# Substitutions at the interface of a minibinder with a regulatory domain protein

## The starting complex

The starting design was a 71-residue minibinder that laid its second and third helices against a largely helical surface of the target, a regulatory domain protein. All structures and binding effects described here were computed, and none was measured.

Target sequence: MPVVAEVKGNVDRAARKVFDRAIDVAGGLRKLVEHRNLTWLPSLAEAAYVVVMKEVGGMTAKAIAAELGITEATVRNITSSDPEEVRRYLSGELPDLSEHVAGGLAKLAFGQLREEGKI

Starting binder sequence: SRQEMADRLYRRLRKEKKPLEAANIAFFILLVLTDGRPSPAFIRITKAFIKARRENTKESVEELIELVEQQ

Here is the predicted structure of the unmutated complex.
């Protein structure tokens, strides 16, 4: 089980990077506070962990769900979210999105970090 | 400052008996305290919040708040 211990360390670091980048993409903490969008920040952290557990940790939906204490359906909803639609939402092109905005935002942030060689 | 604004909001939400909303501010405070560096508390607080949101019991919410306040 030594690979599991290493994966957890890498996942924690990657999840924080994704979370931080997603906040920047959403307009920064100041904009979120001004717009009172703080109610989905923990959902964003959840989504960040799901994305990195899959993409960096190589974990199955079942393993991710067990680790976080959520359902496999929730994991699949997060991983199937469309990051391009979230980008359009954040630019003002789309109407308000549901809780799934967090999943798409985490995927967008992860993609940006990977393209930049930071994750 | 961002930390001062977050601290005031956290205390206000706790006084208004809005502990899950206060926990949202806990993620902001955690971000400030770690200054973008990895934090072992990040996953623990995230999992505690998921549990509190799912269970919606006084005990699970109090556990989350205690964890946040220990930081």
């Amino acid at each position: 089980m030594p690979v599991v211990a290493e994966v957890k360390g890498n996942v924690d670091r990657a999840a924080r990077k994704v979370f931080d980048r997603a906040i920047d993409v959403a307009g920064g903490l100041r904009k979120l506070v001004e717009h009172r969008n703080l109610t989905w920040l923990p959902s964003l952290a959840e989504a960040a962990y799901v994305v990195v557990m899959k993409e960096v940790g190589g974990m199955t939906a079942k393993a991710i769900a067990a680790e976080l204490g959520i359902t496999e359906a929730t994991v699949r909803n997060i991983t199937s979210s469309d990051p391009e639609e979230v980008r359009r939402y954040l630019s003002g092109e789309l109407p308000d999105l549901s809780e799934h905005v967090a999943g798409g935002l985490a995927k967008l942030a992860f993609g940006q970090l990977r393209e930049e060689g930071k994750i | 400052s961002r930390q001062e604004m977050a601290d005031r909001l956290y205390r206000r939400l706790r006084k208004e008996k809005k502990p899950l909303e206060a926990a949202n501010i806990a993620f902001f405070i955690l971000l400030v305290l770690t200054d973008g560096r990895p934090s072992p508390a990040f996953i623990r607080i995230t999992k505690a919040f998921i549990k509190a949101r799912r269970e919606n019991t006084k005990e699970s919410v109090e556990e989350l708040i205690e964890l946040v306040e220990q930081q």

Binder helix 2 covered a mostly nonpolar patch that included target L29, L38 and P42. Helix 3 rested on target F19, A45 and Y49 and extended basic side chains toward target E46 and E67. Each step modified the current lead, the best design up to that point, beginning with this one.

## Helix 3 and neighboring helix 2 contacts

Step 1 combined I25V/I43N. Binder I25 had touched target L38, while I43 lay against target D12 and Y49. Association of the variant with the target was predicted to be disfavored relative to the current lead. No reliable pose emerged. Lost nonpolar surface was a plausible cause, but the two substitutions could not be separated.

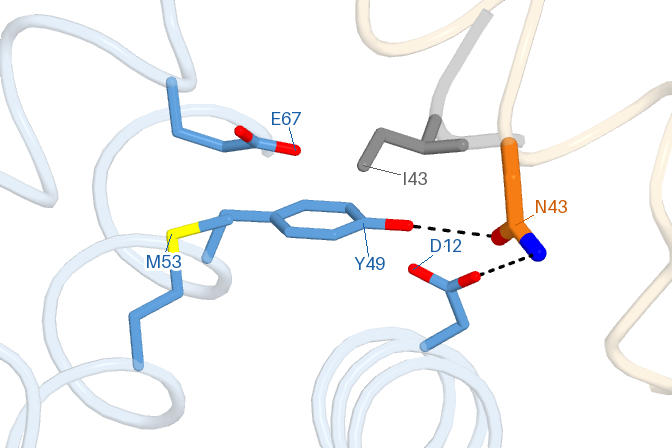
Binder I43N is shown with the old side chain in gray, the new one in orange, and target D12, Y49, M53 and E67 in blue. The close-ups each come from a single predicted structure, whose polar contacts are dashed; the text counts only contacts that most of the models share.

Step 2 made F27Y in helix 2, where the phenylalanine had rested on target P42 and A45. Introducing it lowered the predicted affinity and left the binding mode unresolved. The added hydroxyl may have lacked a hydrogen-bond partner on this nonpolar surface.

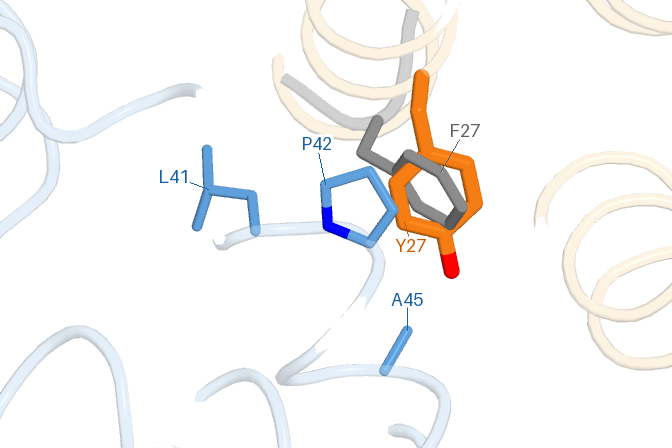
F27Y is overlaid on the earlier pose beside target L41, P42 and A45.

Step 3 altered helix 3 by K47H, replacing a lysine that formed a salt bridge with target E67. The modelled grip loosened, and no dependable pose was found. Histidine, shorter and mostly uncharged, probably could not sustain the ion pair.

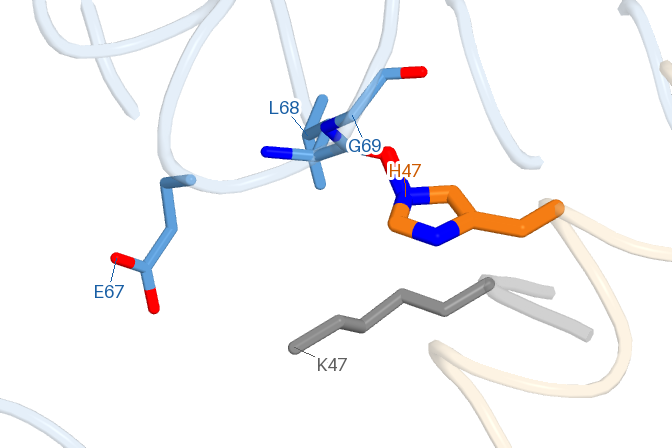
K47H is shown with target E67, L68 and G69.

Step 4 tested I50Y in helix 3, where isoleucine had contacted target E46 and I70. The computed effect on affinity was detrimental. The new contacts could not be established, but the ring may have been too bulky for the site.

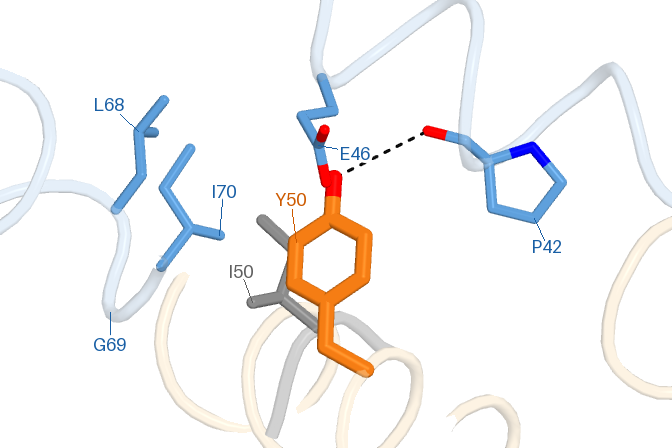
I50Y is shown near target E46, L68 and I70.

Step 5 combined R2G/I43V. Binder R2, in helix 1, had no lasting target contact, whereas I43 touched target D12 and Y49. Predicted association was disfavored, and the placement of the binder was uncertain. A shorter side chain at position 43, helix destabilization by glycine, or both could have been responsible.

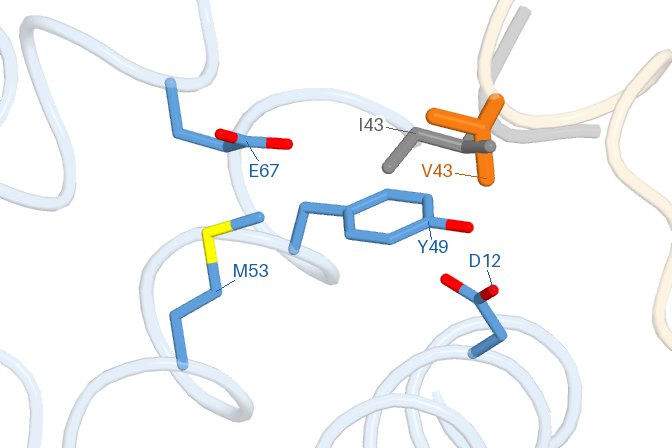
I43V is shown with target D12, Y49, M53 and E67.

Step 6 introduced I50H at the isoleucine adjoining target E46 and I70. This lowered the expected affinity, with no well-defined complex. Together with I50Y, it suggested that the site suited an aliphatic side chain better than a ring bearing polar groups.

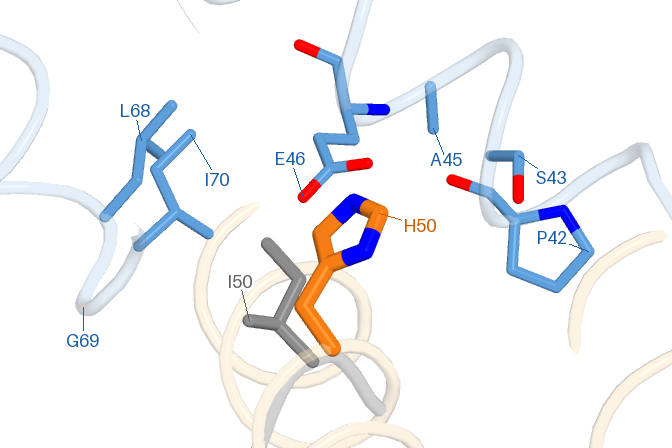
I50H is overlaid on the earlier pose near target E46, L68 and I70.

## Helix 1 and the edge near target R16

Step 7 altered helix 1 by M5E, at a methionine without persistent target contacts. The predicted grip stayed about as it was, and the substitution was not retained. The binder shifted, bringing E5 against target L29 and binder R2 against target I23 and into salt bridges with target D20 and D24. These gains may have been offset as binder F42 left target F19 and A45, and binder P38 left target R13.

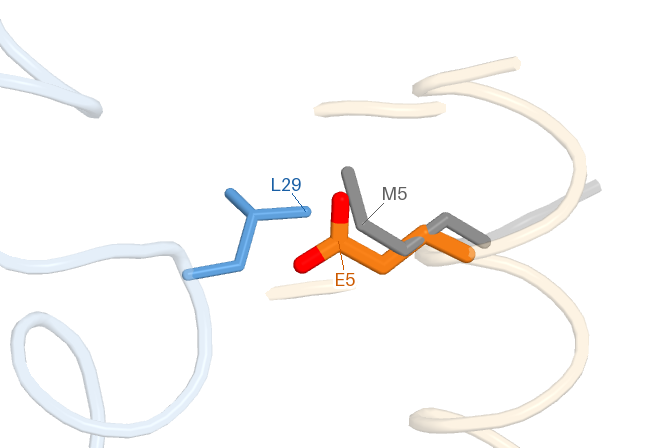
M5E is shown beside target L29, with the old binder overlaid on the new pose.

Step 8 made T34I at the end of helix 2, where threonine had hydrogen-bonded to target R16. Essentially no effect on affinity was expected, so the starting design remained the lead. The isoleucine only grazed R16, but binder R2, F28 and I50 gained contacts with target L29, L41 and L68, respectively, perhaps compensating for the lost bond.

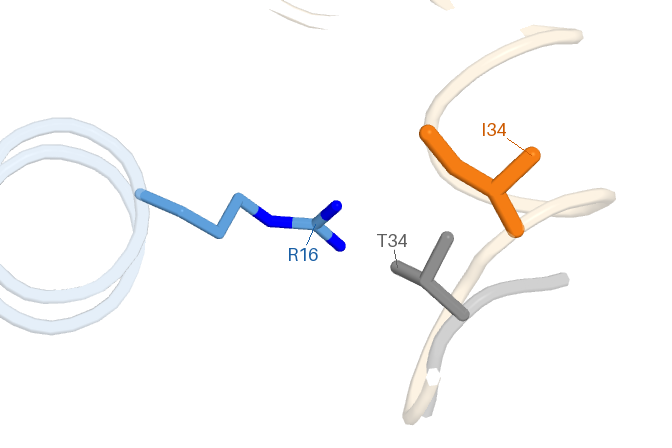
T34I is shown with target R16.

Step 9 combined L30Y/D35F, in helix 2 and the following loop. Both original residues had only brushed target R16. Association was predicted to be strongly favored over the current lead, and both substitutions were carried forward. Y30 remained marginal to the interface, while F35 settled against target D20 and I23. Binder F28 gained target V33 and L41, and binder L31 also reached L41. Binder P38 lost target R13, and binder R53 lost its hydrogen bond to target S43. Broader nonpolar packing and removal of a negative charge near target D20 could explain the gain, although neither substitution was tested alone.

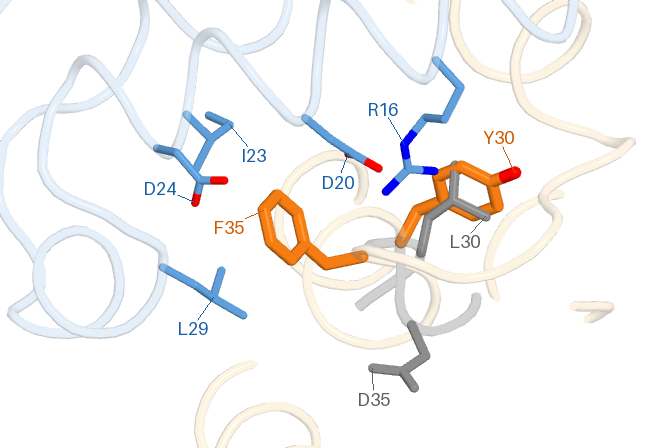
L30Y/D35F is shown with target R16, D20, I23, D24 and L29, with the old binder overlaid on the new pose.

Step 10 introduced Y30W at the tyrosine that skimmed target R16. This sharply lowered the predicted affinity. Tryptophan made no consistent target contact, but so small a change in contacts did not explain the loss.

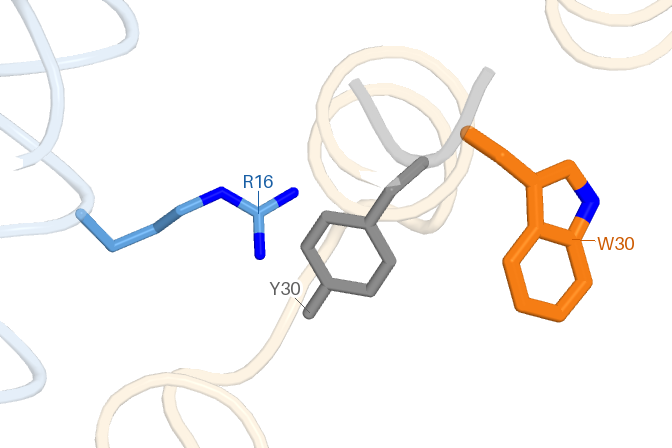
Y30W is shown with target R16.

## The nonpolar center and its charged rim

Step 11 altered helix 3 by F42I, replacing a ring seated among target R16, F19, A45 and Y49. The modelled grip loosened greatly, and no credible pose was obtained. The smaller, β-branched isoleucine probably could not fill the space as the flat ring had.

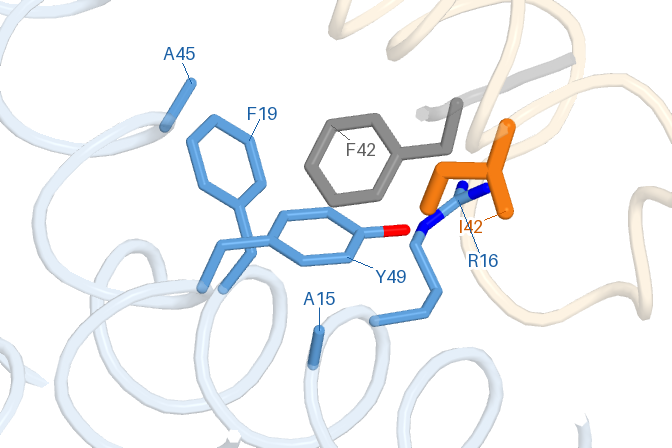
F42I is shown among target A15, R16, F19, A45 and Y49.

Step 12 made R53E in helix 3, at an arginine salt-bridged to target E46. The predicted effect on affinity was severely detrimental. The bound geometry was unresolved, but charge reversal likely turned attraction into repulsion.

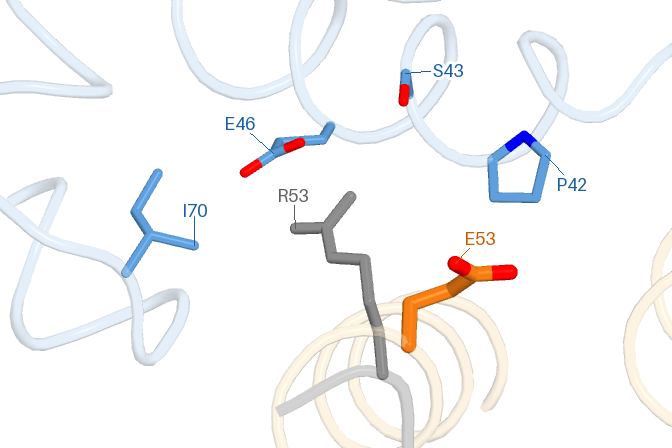
R53E is overlaid on the earlier pose near target P42, S43, E46 and I70.

Step 13 tested F28A in helix 2, removing a ring that contacted target V33, L38 and L41. Computed association was on par with the current lead, which was kept. Alanine scarcely reached L38 and L41, and binder F27 and L31 also lost target L41. Helix 1 appeared to compensate, with binder M5 meeting target L29 and R30, and binder L9 meeting target V33.

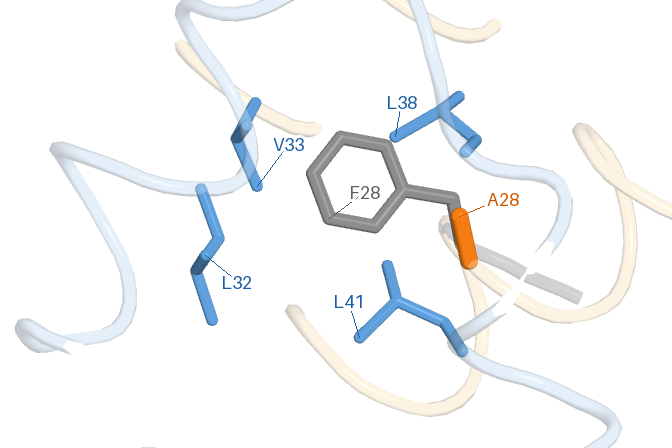
F28A is shown with target L32, V33, L38 and L41.

Step 14 introduced F42M at the phenylalanine enclosed by target R16, F19, A45 and Y49. Predicted affinity fell steeply, and the binder could not be placed reliably. Since neither a flexible nor a branched nonpolar residue sufficed, aromatic shape seemed to matter beyond hydrophobicity alone.

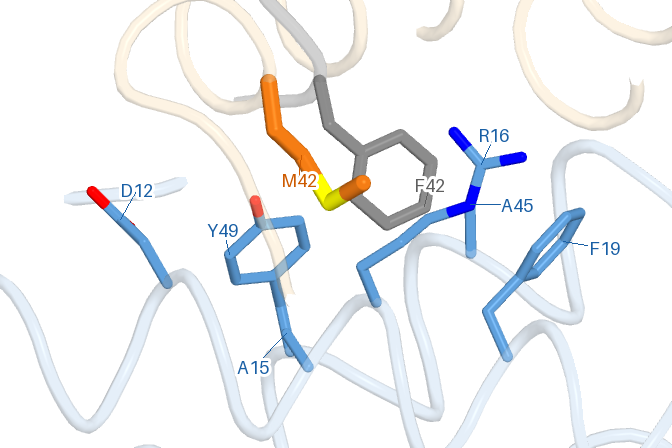
F42M is overlaid on the earlier pose among target R16, F19, A45 and Y49.

Step 15 altered helix 3 by I43R. In the current lead, isoleucine touched target Y49 and hydrogen-bonded to it through the backbone. The predicted grip tightened, and I43R was carried forward. Arginine preserved both interactions, lay along target K8 and D12, and formed salt bridges with target D12 and E67. Its aliphatic stem presumably maintained the packing while its charged tip reached the two acids.

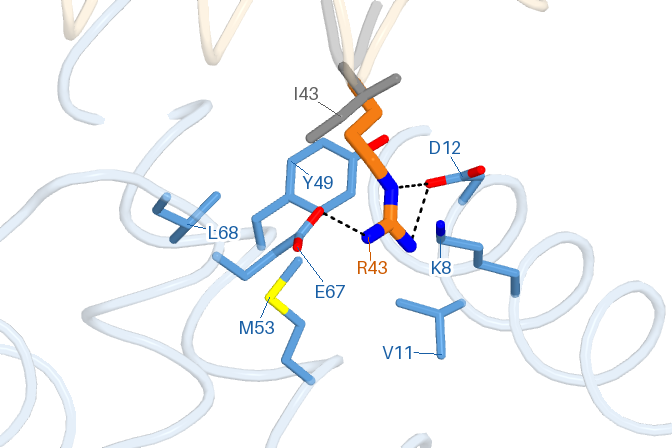
I43R is shown with target K8, D12, Y49 and E67.

Step 16 combined L31V/F49W. Binder L31 had contacted target F19 and L41, and binder F49, in helix 3, had rested on target P42. The expected effect on affinity was strongly detrimental, and no clear binding mode remained. Reduced packing from valine, crowding by tryptophan, or both could have contributed.

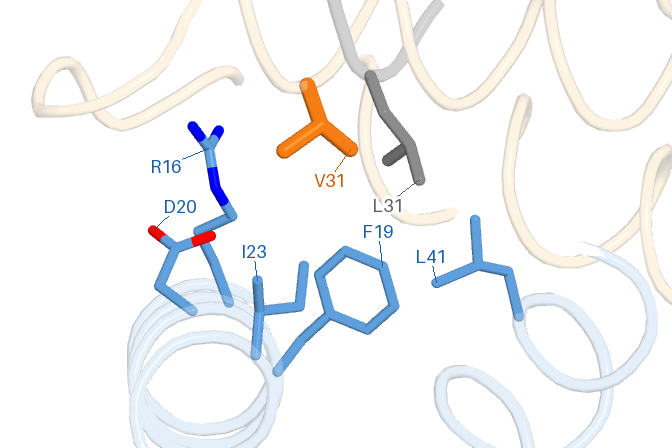
L31V is shown with target R16, F19, D20, I23 and L41.

Step 17 combined R43E/K47G. Binder R43 had bridged target D12 and E67, while K47 had paired with target E67, hydrogen-bonded to its backbone and touched target L68. Association was predicted to be heavily disfavored. E43 formed a salt bridge with target K8 but sat close to the like-charged D12, and G47 made no lasting contact. Binder T34 gained a backbone hydrogen bond to target R16. Lost charge complementarity probably outweighed the new interactions, although each substitution's share was unknown.

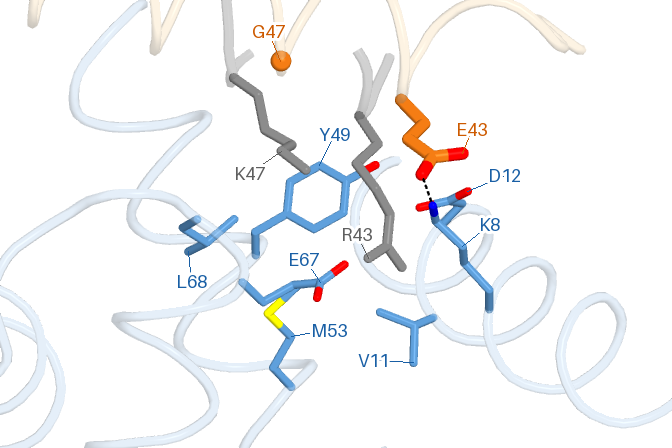
R43E/K47G is shown with target K8, D12, Y49, E67 and L68.

## Helix 2 and the connecting loop

Step 18 introduced L31V alone, shortening the leucine that touched target F19 and L41. Predicted affinity was roughly maintained, and the lead did not change. Valine kept only F19. Binder M5 gained target V33, the backbone of binder G36 hydrogen-bonded to target D20, and binder F28 lost target L29. This tolerance implicated F49W, alone or in combination with L31V, in the loss at step 16.

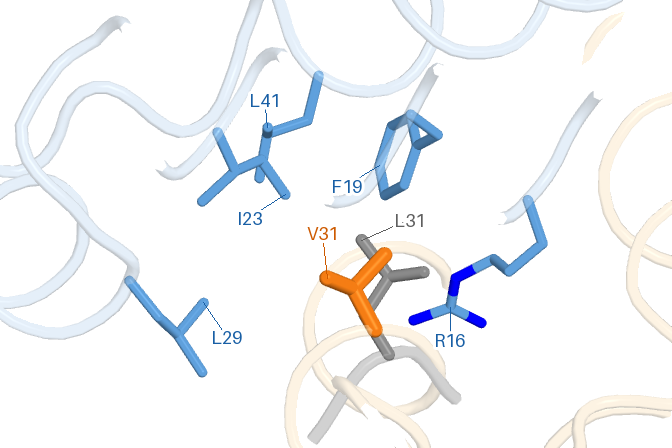
L31V is shown with target R16, F19, I23, L29 and L41.

Step 19 altered the loop by S39D, replacing a serine hydrogen-bonded to target R16. The computed grip loosened. Aspartate formed a salt bridge with R16 and binder M5 reached target V33, but binder K47 lost its packing against target E67. The new ion pair may not have repaid that loss and the cost of stripping water from a carboxylate.

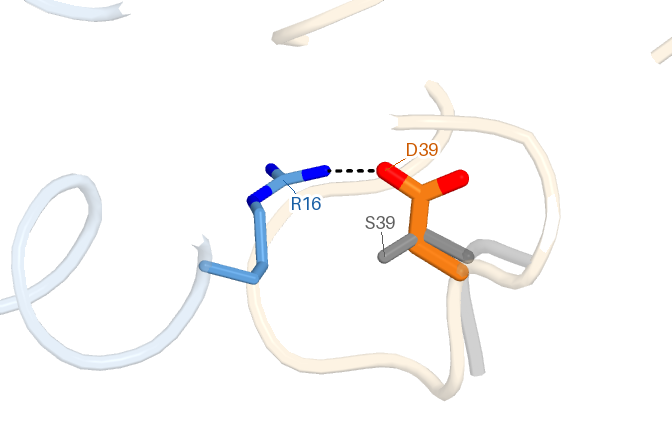
S39D is shown with target R16.

## The interface as a whole

The best design was the lead from step 15, carrying L30Y/D35F/I43R. It was predicted to bind far better than the starting design, through a well-defined interface.

Final binder sequence: SRQEMADRLYRRLRKEKKPLEAANIAFFIYLVLTFGRPSPAFRRITKAFIKARRENTKESVEELIELVEQQ

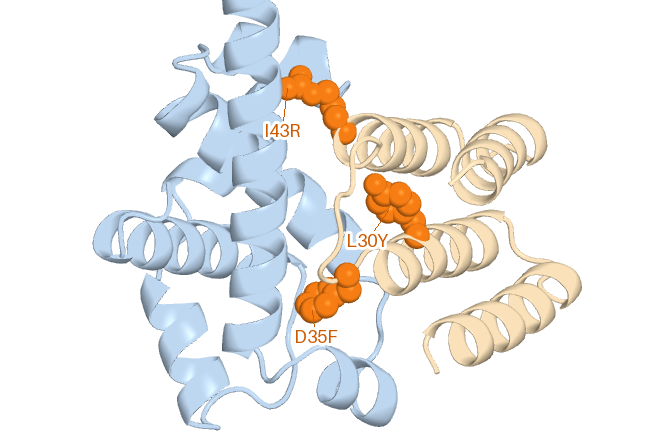
The final complex is shown with the target in pale blue, the binder in pale orange, and side chains that differ from the start as orange spheres.

The predictions favored a closely fitted nonpolar center. On the binder, this meant phenylalanine at position 42 against target F19 and Y49, phenylalanine at 27 and probably 49 against target P42, and isoleucine at 50 beside target I70. Binder Y30 and F35 were favored as a pair, with F35 extending the interface to target D20 and L29 in the final model. Around this center, the preference was for long basic side chains: binder R43 facing target D12 and E67, binder K47 facing target E67, and binder R53 facing target E46.

Binder positions 5, 28, 31 and 34 tolerated the single substitutions tested, with contacts rearranging elsewhere. The predictions argued against nonaromatic residues at binder position 42, tyrosine at 27, tyrosine or histidine at 50, and tryptophan at 30 and probably 49. They also disfavored removing or reversing the positive charges that faced the target's acids, and preferred serine to aspartate at binder position 39, even though aspartate added a salt bridge.